Engineer: The target is a DUF4164 family protein from Rhodospirillaceae: MIDVKRSADGRRTQEDDMAGQRVDEALEVLGQAISRLETAVAARADRLTRDEADSEARQQDVSALRDEYAALRGDYTQLRDVVEQVDGRLDGTVARLRALLDLEG

The starting binder is: SSPEEKDREEAKAKISEAQEILKNAQAAEERIEEILKQDDTEETKKELASILEELEGYKKKIRSLAAQV

Folding the sequences together gives this model.
Amino acid sequence: MIDVKRSADGRRTQEDDMAGQRVDEALEVLGQAISRLETAVAARADRLTRDEADSEARQQDVSALRDEYAALRGDYTQLRDVVEQVDGRLDGTVARLRALLDLEG
Amino acid sequence: SSPEEKDREEAKAKISEAQEILKNAQAAEERIEEILKQDDTEETKKELASILEELEGYKKKIRSLAAQV
Repeated sequence: MIDVKRSADGRRTQEDDMAGQRVDEALEVLGQAISRLETAVAARADRLTRDEADSEARQQDVSALRDEYAALRGDYTQLRDVVEQVDGRLDGTVARLRALLDLEG
Repeated sequence: SSPEEKDREEAKAKISEAQEILKNAQAAEERIEEILKQDDTEETKKELASILEELEGYKKKIRSLAAQV
């Protein structure tokens, strides 16, 4: 019986060589399936690693922009505080001088 | 340079300008106190009036700077 490959019922034949060939073929198919699965798992792991690196880069860009905005806002707050302090001090000194010079209008 | 860096440089320049006006106002106050130790004469009154004009100039400058904030 040379056609055991072609018959599903052939695996019930009593030839030991044909049974051994079917076991070897099954192990080869299983090995190939395992190899394909390992390749697919590795490919997915590589994609996830690249996606994580891309996400980290974007988050670092956002964090840098946020820090720069906070620094700029701090600078403008400081400017406002200094301007208010100087304006108040000048108003007081001008008022004092006007009083000393009797220039109140 | 980036627009954010330019904005930060402009803010720092304005802060430095405001701080310079403060320094000049403080120096003017010290000059006033020195003049007040002298006799009250027409000459000391003219000096004080000149300082007043100087301070009015600083006041205009700081208010112009405040309008930009």

Analyst: All structures and effects on binding here are computer predictions, not measurements.

Engineer: The first mutant is K14I, in the binder's first helix, where the lysine rests against target L79. How does it fare?

Analyst: It ranks lower than the starting design, which remains our reference. No reliable pose emerges. Isoleucine might seem a natural partner for leucine, but lysine's long, flexible chain may fit better here.

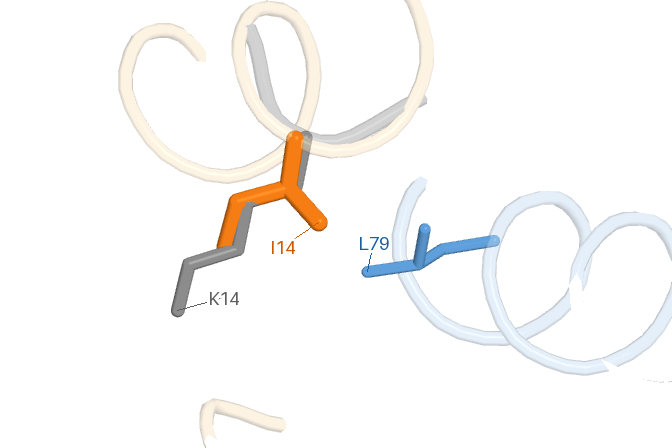
K14I beside target L79, with the old side chain gray, the new one orange and target residues blue. Dashes in these pictures mark polar contacts in a single prediction; a bond that most other predictions lack is treated as absent in the text.

Engineer: What about I21K/L52T? Binder I21 grazes target V86 and L90, while L52, in the second helix, packs against target V94, L97 and R98.

Analyst: Predicted binding is far weaker, and the complex is uncertain. Both changes put polar groups near a hydrophobic surface, so either could be responsible.

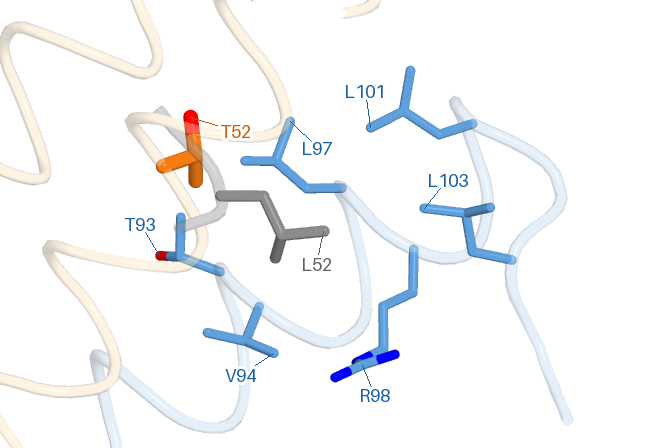
L52T with target T93, V94, L97, R98, L101 and L103.

Engineer: I21A/E29Q shortens that same isoleucine and alters binder E29, which forms a salt bridge with target R89 and a hydrogen bond with T93.

Analyst: This mutant ranks much lower, with no dependable pose. Glutamine cannot form the salt bridge, and alanine offers less hydrophobic surface, but their effects can't be separated.

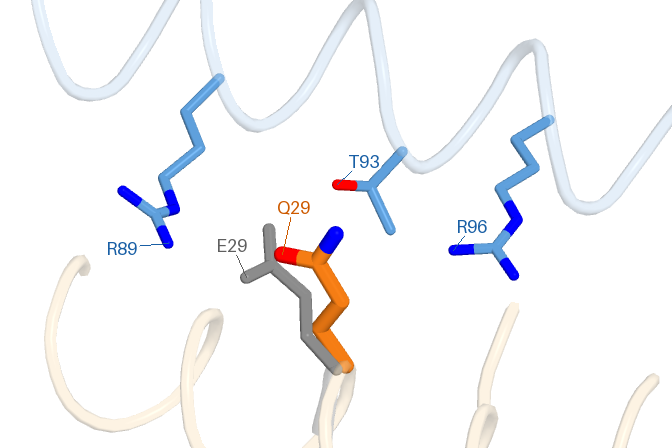
E29Q near target R89, T93 and R96.

Engineer: And L22G? That first-helix leucine lies against target V86.

Analyst: It is expected to enhance affinity, and becomes the reference. Glycine hardly reaches V86, but new packing appears elsewhere: binder A25 and I62 against target L90, and binder E29 against target T93. Glycine usually destabilizes a helix, yet removing bulk here may let the partners settle closer.

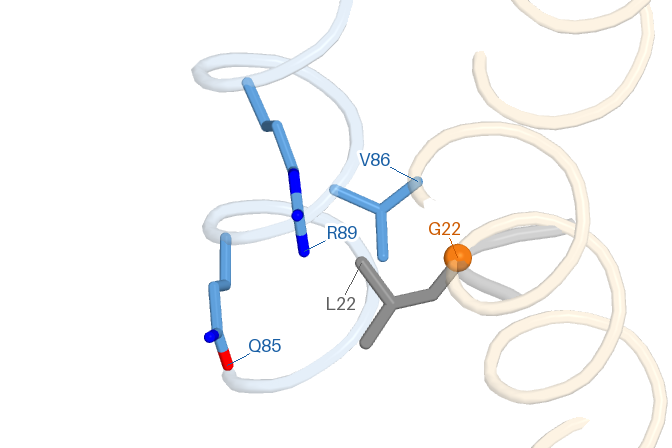
L22G opposite target Q85, V86 and R89.

Engineer: Next is A18I/V69L. Binder A18 touches target V82, and V69, at the binder's tail, touches target L79 and R80.

Analyst: Predicted binding is weaker. I18 extends to target V83 and V86, while L69 keeps only L79. Binder D7, A11 and I62 lose contact with target L72, Y76 and V83, respectively. Added bulk may gain local packing while disturbing the wider fit.

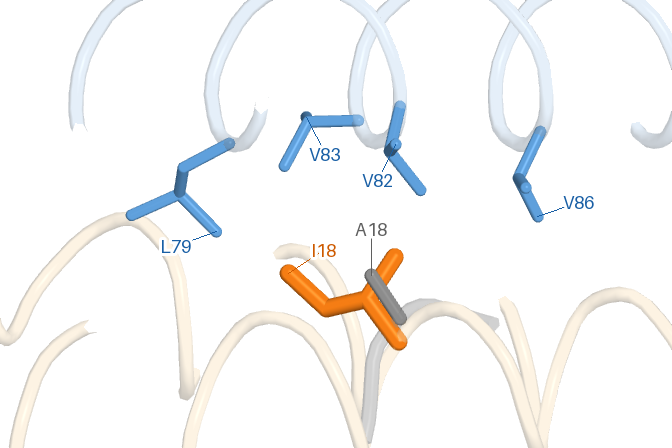
A18I among target L79, V82, V83 and V86.

Engineer: How about E29G/L55F? Binder E29 holds target R89 and T93, and L55, in the second helix, also rests on T93.

Analyst: A large reduction in affinity is expected, and the pose is unreliable. Glycine gives up the salt bridge and hydrogen bond, while phenylalanine may crowd the interface. Either could account for it.

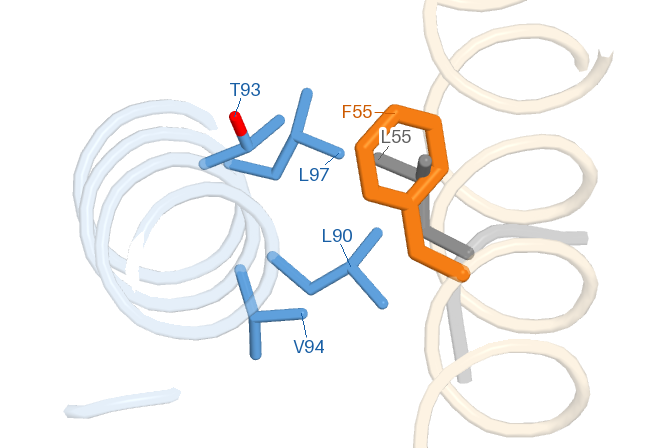
L55F with target L90, T93, V94 and L97.

Engineer: R8Y/Q26E alters the first helix. Binder R8 packs against target A71 and L72 and pairs with D75, while binder Q26 leans on target R89.

Analyst: It ranks lower. Y8 only brushes L72 and D75, and E26 still leans on R89. Binder K12 takes up a salt bridge with D75, but binder D7 and A11 lose their packing. Losing arginine's combination of reach and charge is a plausible cause, though it isn't isolated.

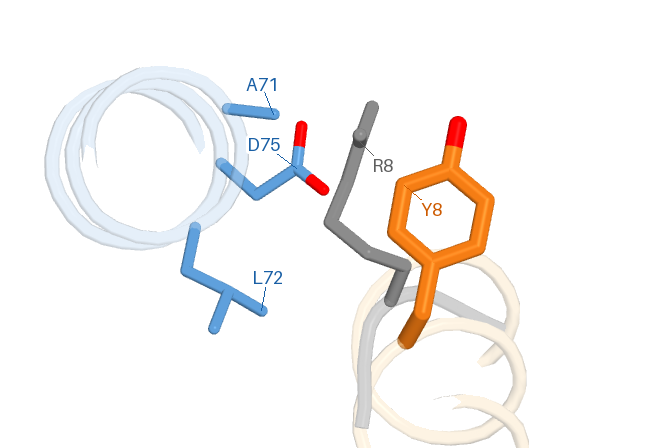
R8Y beside target A71, L72 and D75.

Engineer: What if binder Q26, against target R89, changes on its own, as Q26M?

Analyst: Predicted binding is about the same, so the reference stays. Methionine keeps the contact, which suggests that it doesn't depend on glutamine's amide.

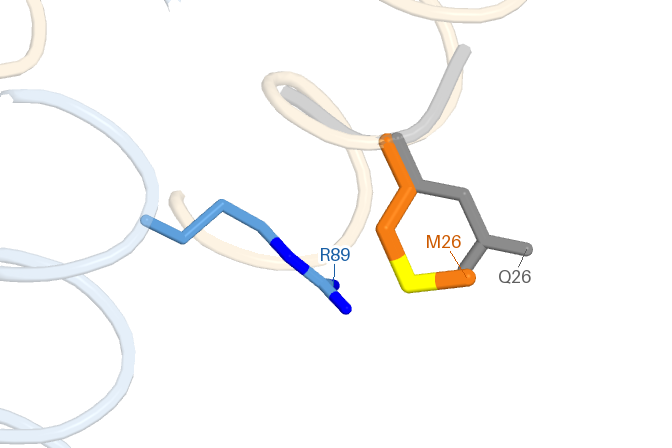
Q26M next to target R89.

Engineer: K14V returns to the binder lysine on target L79.

Analyst: This one ranks far lower. Valine still touches L79, but binder D7, A11 and A18 lose their packing, and binder E5 comes near the like-charged target E68. Isoleucine and valine both branch close to the backbone and remove a positive charge, so shape or charge could explain both results.

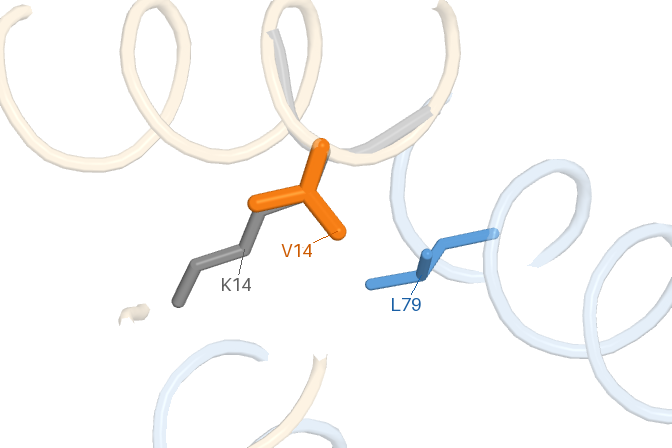
K14V beside target L79, with the earlier binder laid onto the new pose.

Engineer: What does K45E do? This second-helix lysine only skims target L101.

Analyst: Expected affinity is essentially unchanged, and the change isn't kept. Glutamate skims L101 too, so the position is probably too peripheral for its charge to matter.

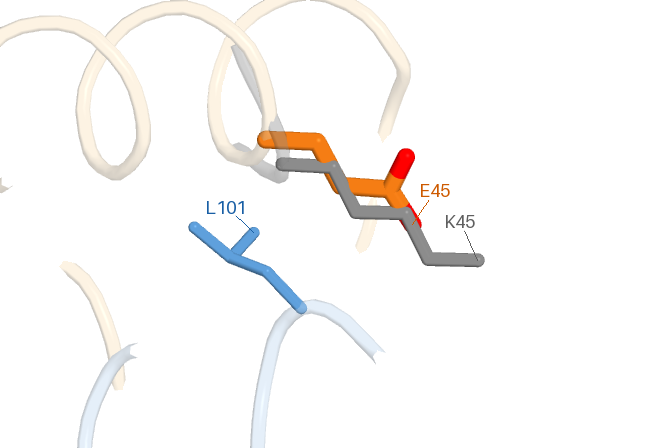
K45E near target L101.

Engineer: And V69F, at the tail valine that meets target L79 and R80?

Analyst: It ranks level with the reference and is left out. The ring keeps those contacts and adds target V83. The tail seems to have room for bulk without profiting from it.

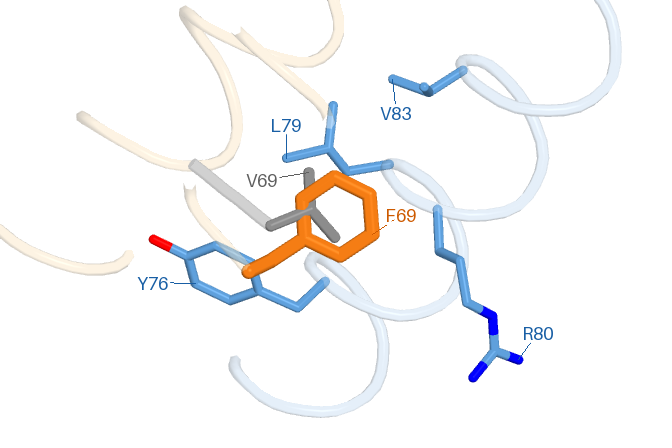
V69F with target Y76, L79, R80 and V83.

Engineer: A18V/L52G enlarges the binder alanine on target V82 and strips the leucine side chain from target V94, L97 and R98.

Analyst: The pair is expected to reduce affinity. V18 adds target V83 and V86, but G52 scarcely reaches L97. Binder I51 loses target L97, and binder I62 loses target V83 and L90. A gap at 52 may loosen the second helix, although crowding at 18 could contribute.

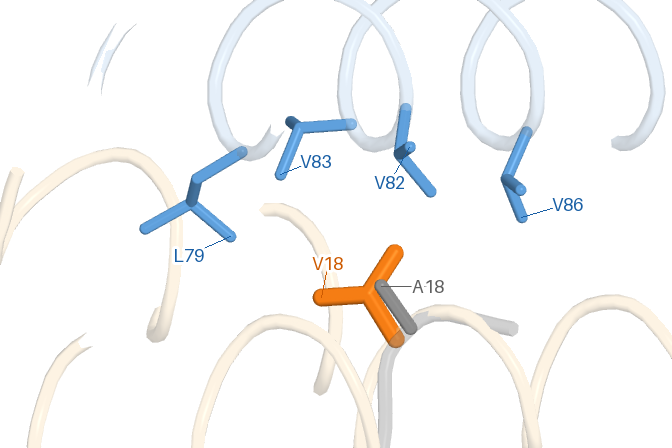
A18V among target L79, V82, V83 and V86.

Engineer: A11I/I62L changes both helices. Binder A11 touches target Y76, and binder I62 lies against target V83, V86, D87 and L90.

Analyst: Predicted binding is stronger, making this the new reference. I11 packs against target L72, D75 and L79, while L62 keeps its predecessor's partners except L90. Binder V69 gains target Y76, though binder D7, A18 and K59 lose some packing. Isoleucine may fill space that alanine leaves empty, and leucine favors a helix, but neither can be credited alone.

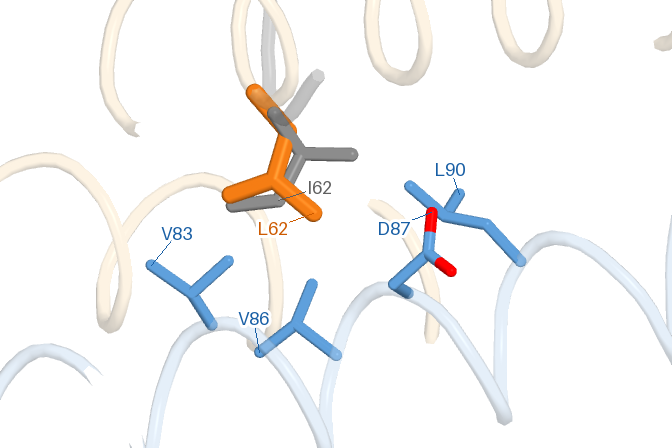
I62L with target V83, V86, D87 and L90.

Engineer: How does I15N/Y58F compare? Binder I15 sits against target D75, Q78 and L79, and binder Y58 against target L90.

Analyst: It ranks lower. N15 keeps Q78 and L79 but loses D75, and F58 stays on L90. I suspect the polar asparagine, a poor helix former, more than the missing tyrosine hydroxyl, though the two come together.

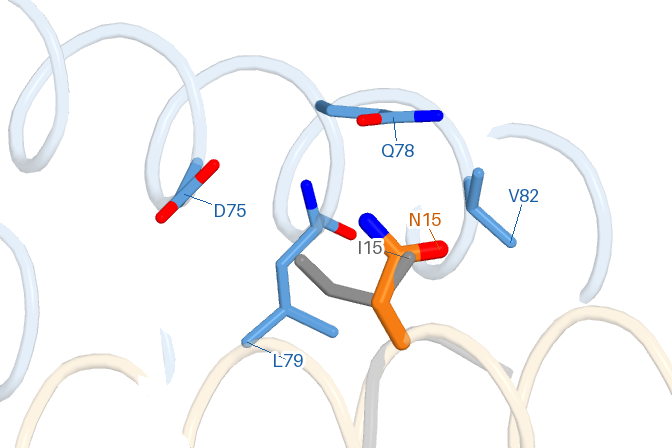
I15N near target D75, Q78, L79 and V82, with the earlier binder laid onto the new pose.

Engineer: What about R63H? In the reference, this second-helix arginine has no consistent target partner.

Analyst: Predicted binding hardly moves, and the reference holds. Histidine forms a hydrogen bond with target D87, and binder K45 settles against target L101. An exposed hydrogen bond may add little because water competes for it.

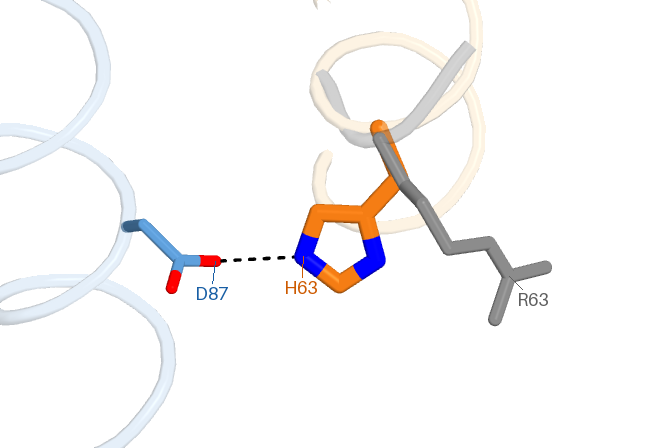
R63H beside target D87.

Engineer: In L36E/A49L, the binder's leucine starts out against target L100, and its alanine just grazes target L101.

Analyst: The ranking is about the same, so neither is carried forward. E36 keeps L100 and adds a salt bridge with target R96, while L49 packs against L101. This end may be tolerant, or the changes may offset each other.

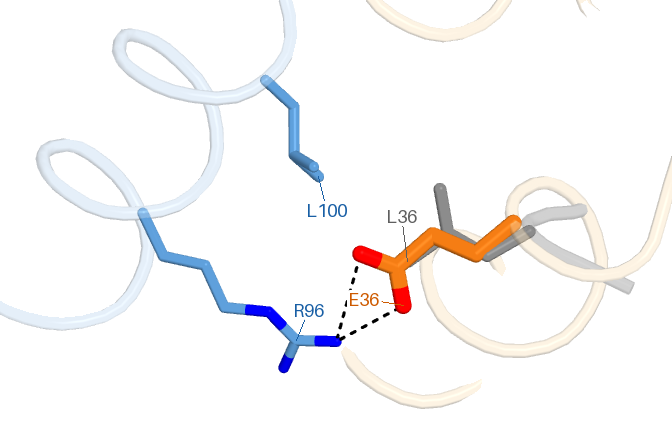
L36E with target R96 and L100.

Engineer: Y58Q replaces the binder ring lying on target L90.

Analyst: No real shift in affinity is expected, and the reference keeps its tyrosine. Glutamine makes only a glancing contact with L90, and binder L55 loses target V94. The ring seems dispensable, which supports suspecting I15N in the earlier pair.

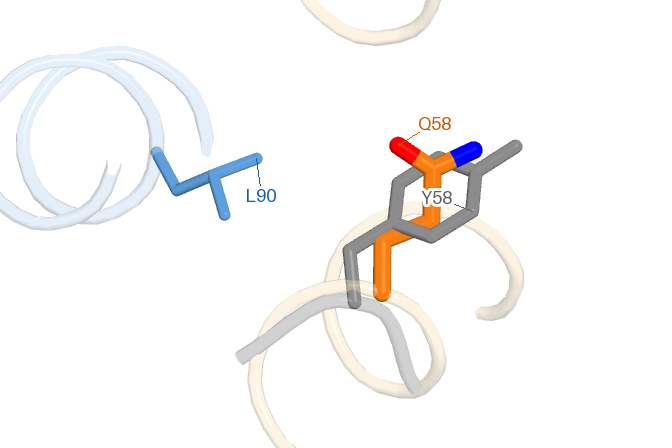
Y58Q next to target L90.

Engineer: And A18Y/E56Q? Binder A18 now only brushes target V82, V83 and V86, while binder E56 forms a salt bridge with target R98.

Analyst: Predicted binding is much weaker. Y18 packs against target L79 and V83, and Q56 hardly touches R98. Binder A25 shifts from target L90 to R89, binder Q26 and L62 lose contacts, and binder D7 pairs with target R36. The ring may force a different fit, but the lost salt bridge could matter too.

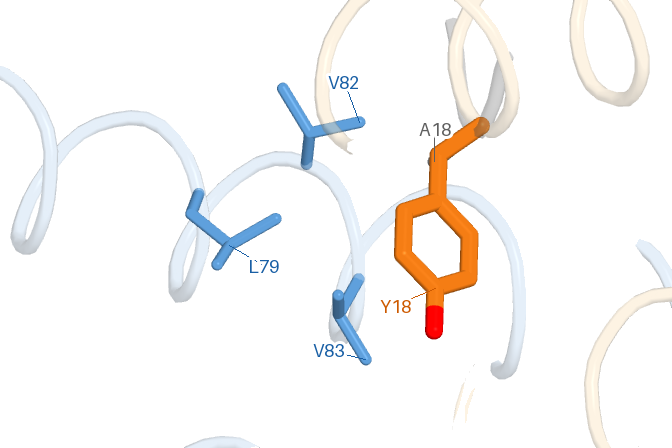
A18Y near target L79, V82 and V83, with the earlier binder laid onto the new pose.

Engineer: E4V/Q19K alters the first helix, where binder E4 grazes target E68 and binder Q19 grazes target Q78 and V82.

Analyst: It ranks higher and becomes the reference. V4 packs against target E68, Y69 and L72, and K19 against V82. Binder S2 gains a hydrogen bond with E68, and binder D7 returns to L72. Valine may relieve repulsion between glutamates while adding hydrophobic contact, though lysine's share is unknown.

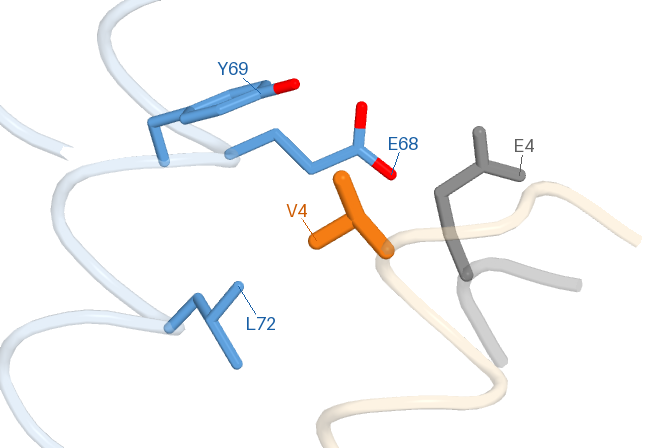
E4V with target E68, Y69 and L72, with the earlier binder laid onto the new pose.

Engineer: Which design is best overall?

Analyst: The one carrying E4V/A11I/Q19K/L22G/I62L, which ranks far higher than the start and has a confidently predicted interface: SSPVEKDREEIKAKISEAKEIGKNAQAAEERIEEILKQDDTEETKKELASILEELEGYKKKLRSLAAQV

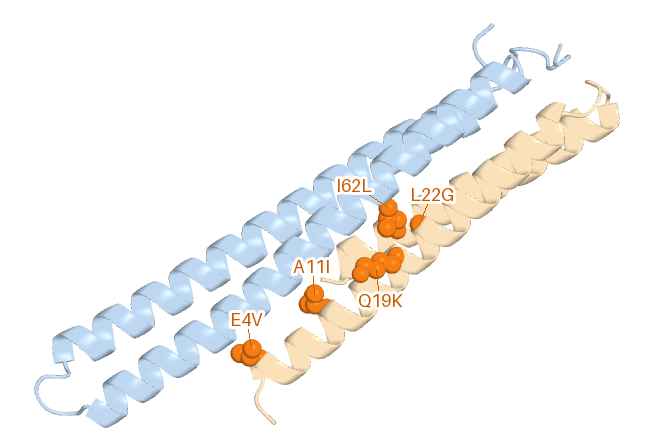
The final complex, with the target pale blue, the binder pale orange and side chains that differ from the start as orange spheres.

Engineer: So what does this target want from a binder?

Analyst: The predictions favor two helices covering the target's hydrophobic stripe from Y69 to L101. Binder V4, I11 and I15 cover the end around target L72 and L79, binder L62 meets target V83 and V86, and binder I32, L48, I51, L52 and L55 cover the stretch around target V94 and L97. Aliphatic side chains suit these positions, and binder I21 as well.

Along the edges, the favored design pairs binder R8 with target D75, and binder E29, E33 and E56 with target R89, R96 and R98. Binder K59 meets target D91. Mutants altering R8, E29 or E56 all rank lower, though always with a second change present.

The clearest single-change preferences are glycine over leucine at binder position 22, and lysine over isoleucine or valine at 14. More tentatively, the predictions favor keeping 18 small and avoiding polar or tiny residues at 15, 21 and 52. Binder positions 26, 45, 58, 63 and 69 tolerate the single changes tried, and extra contacts alone don't ensure stronger predicted binding.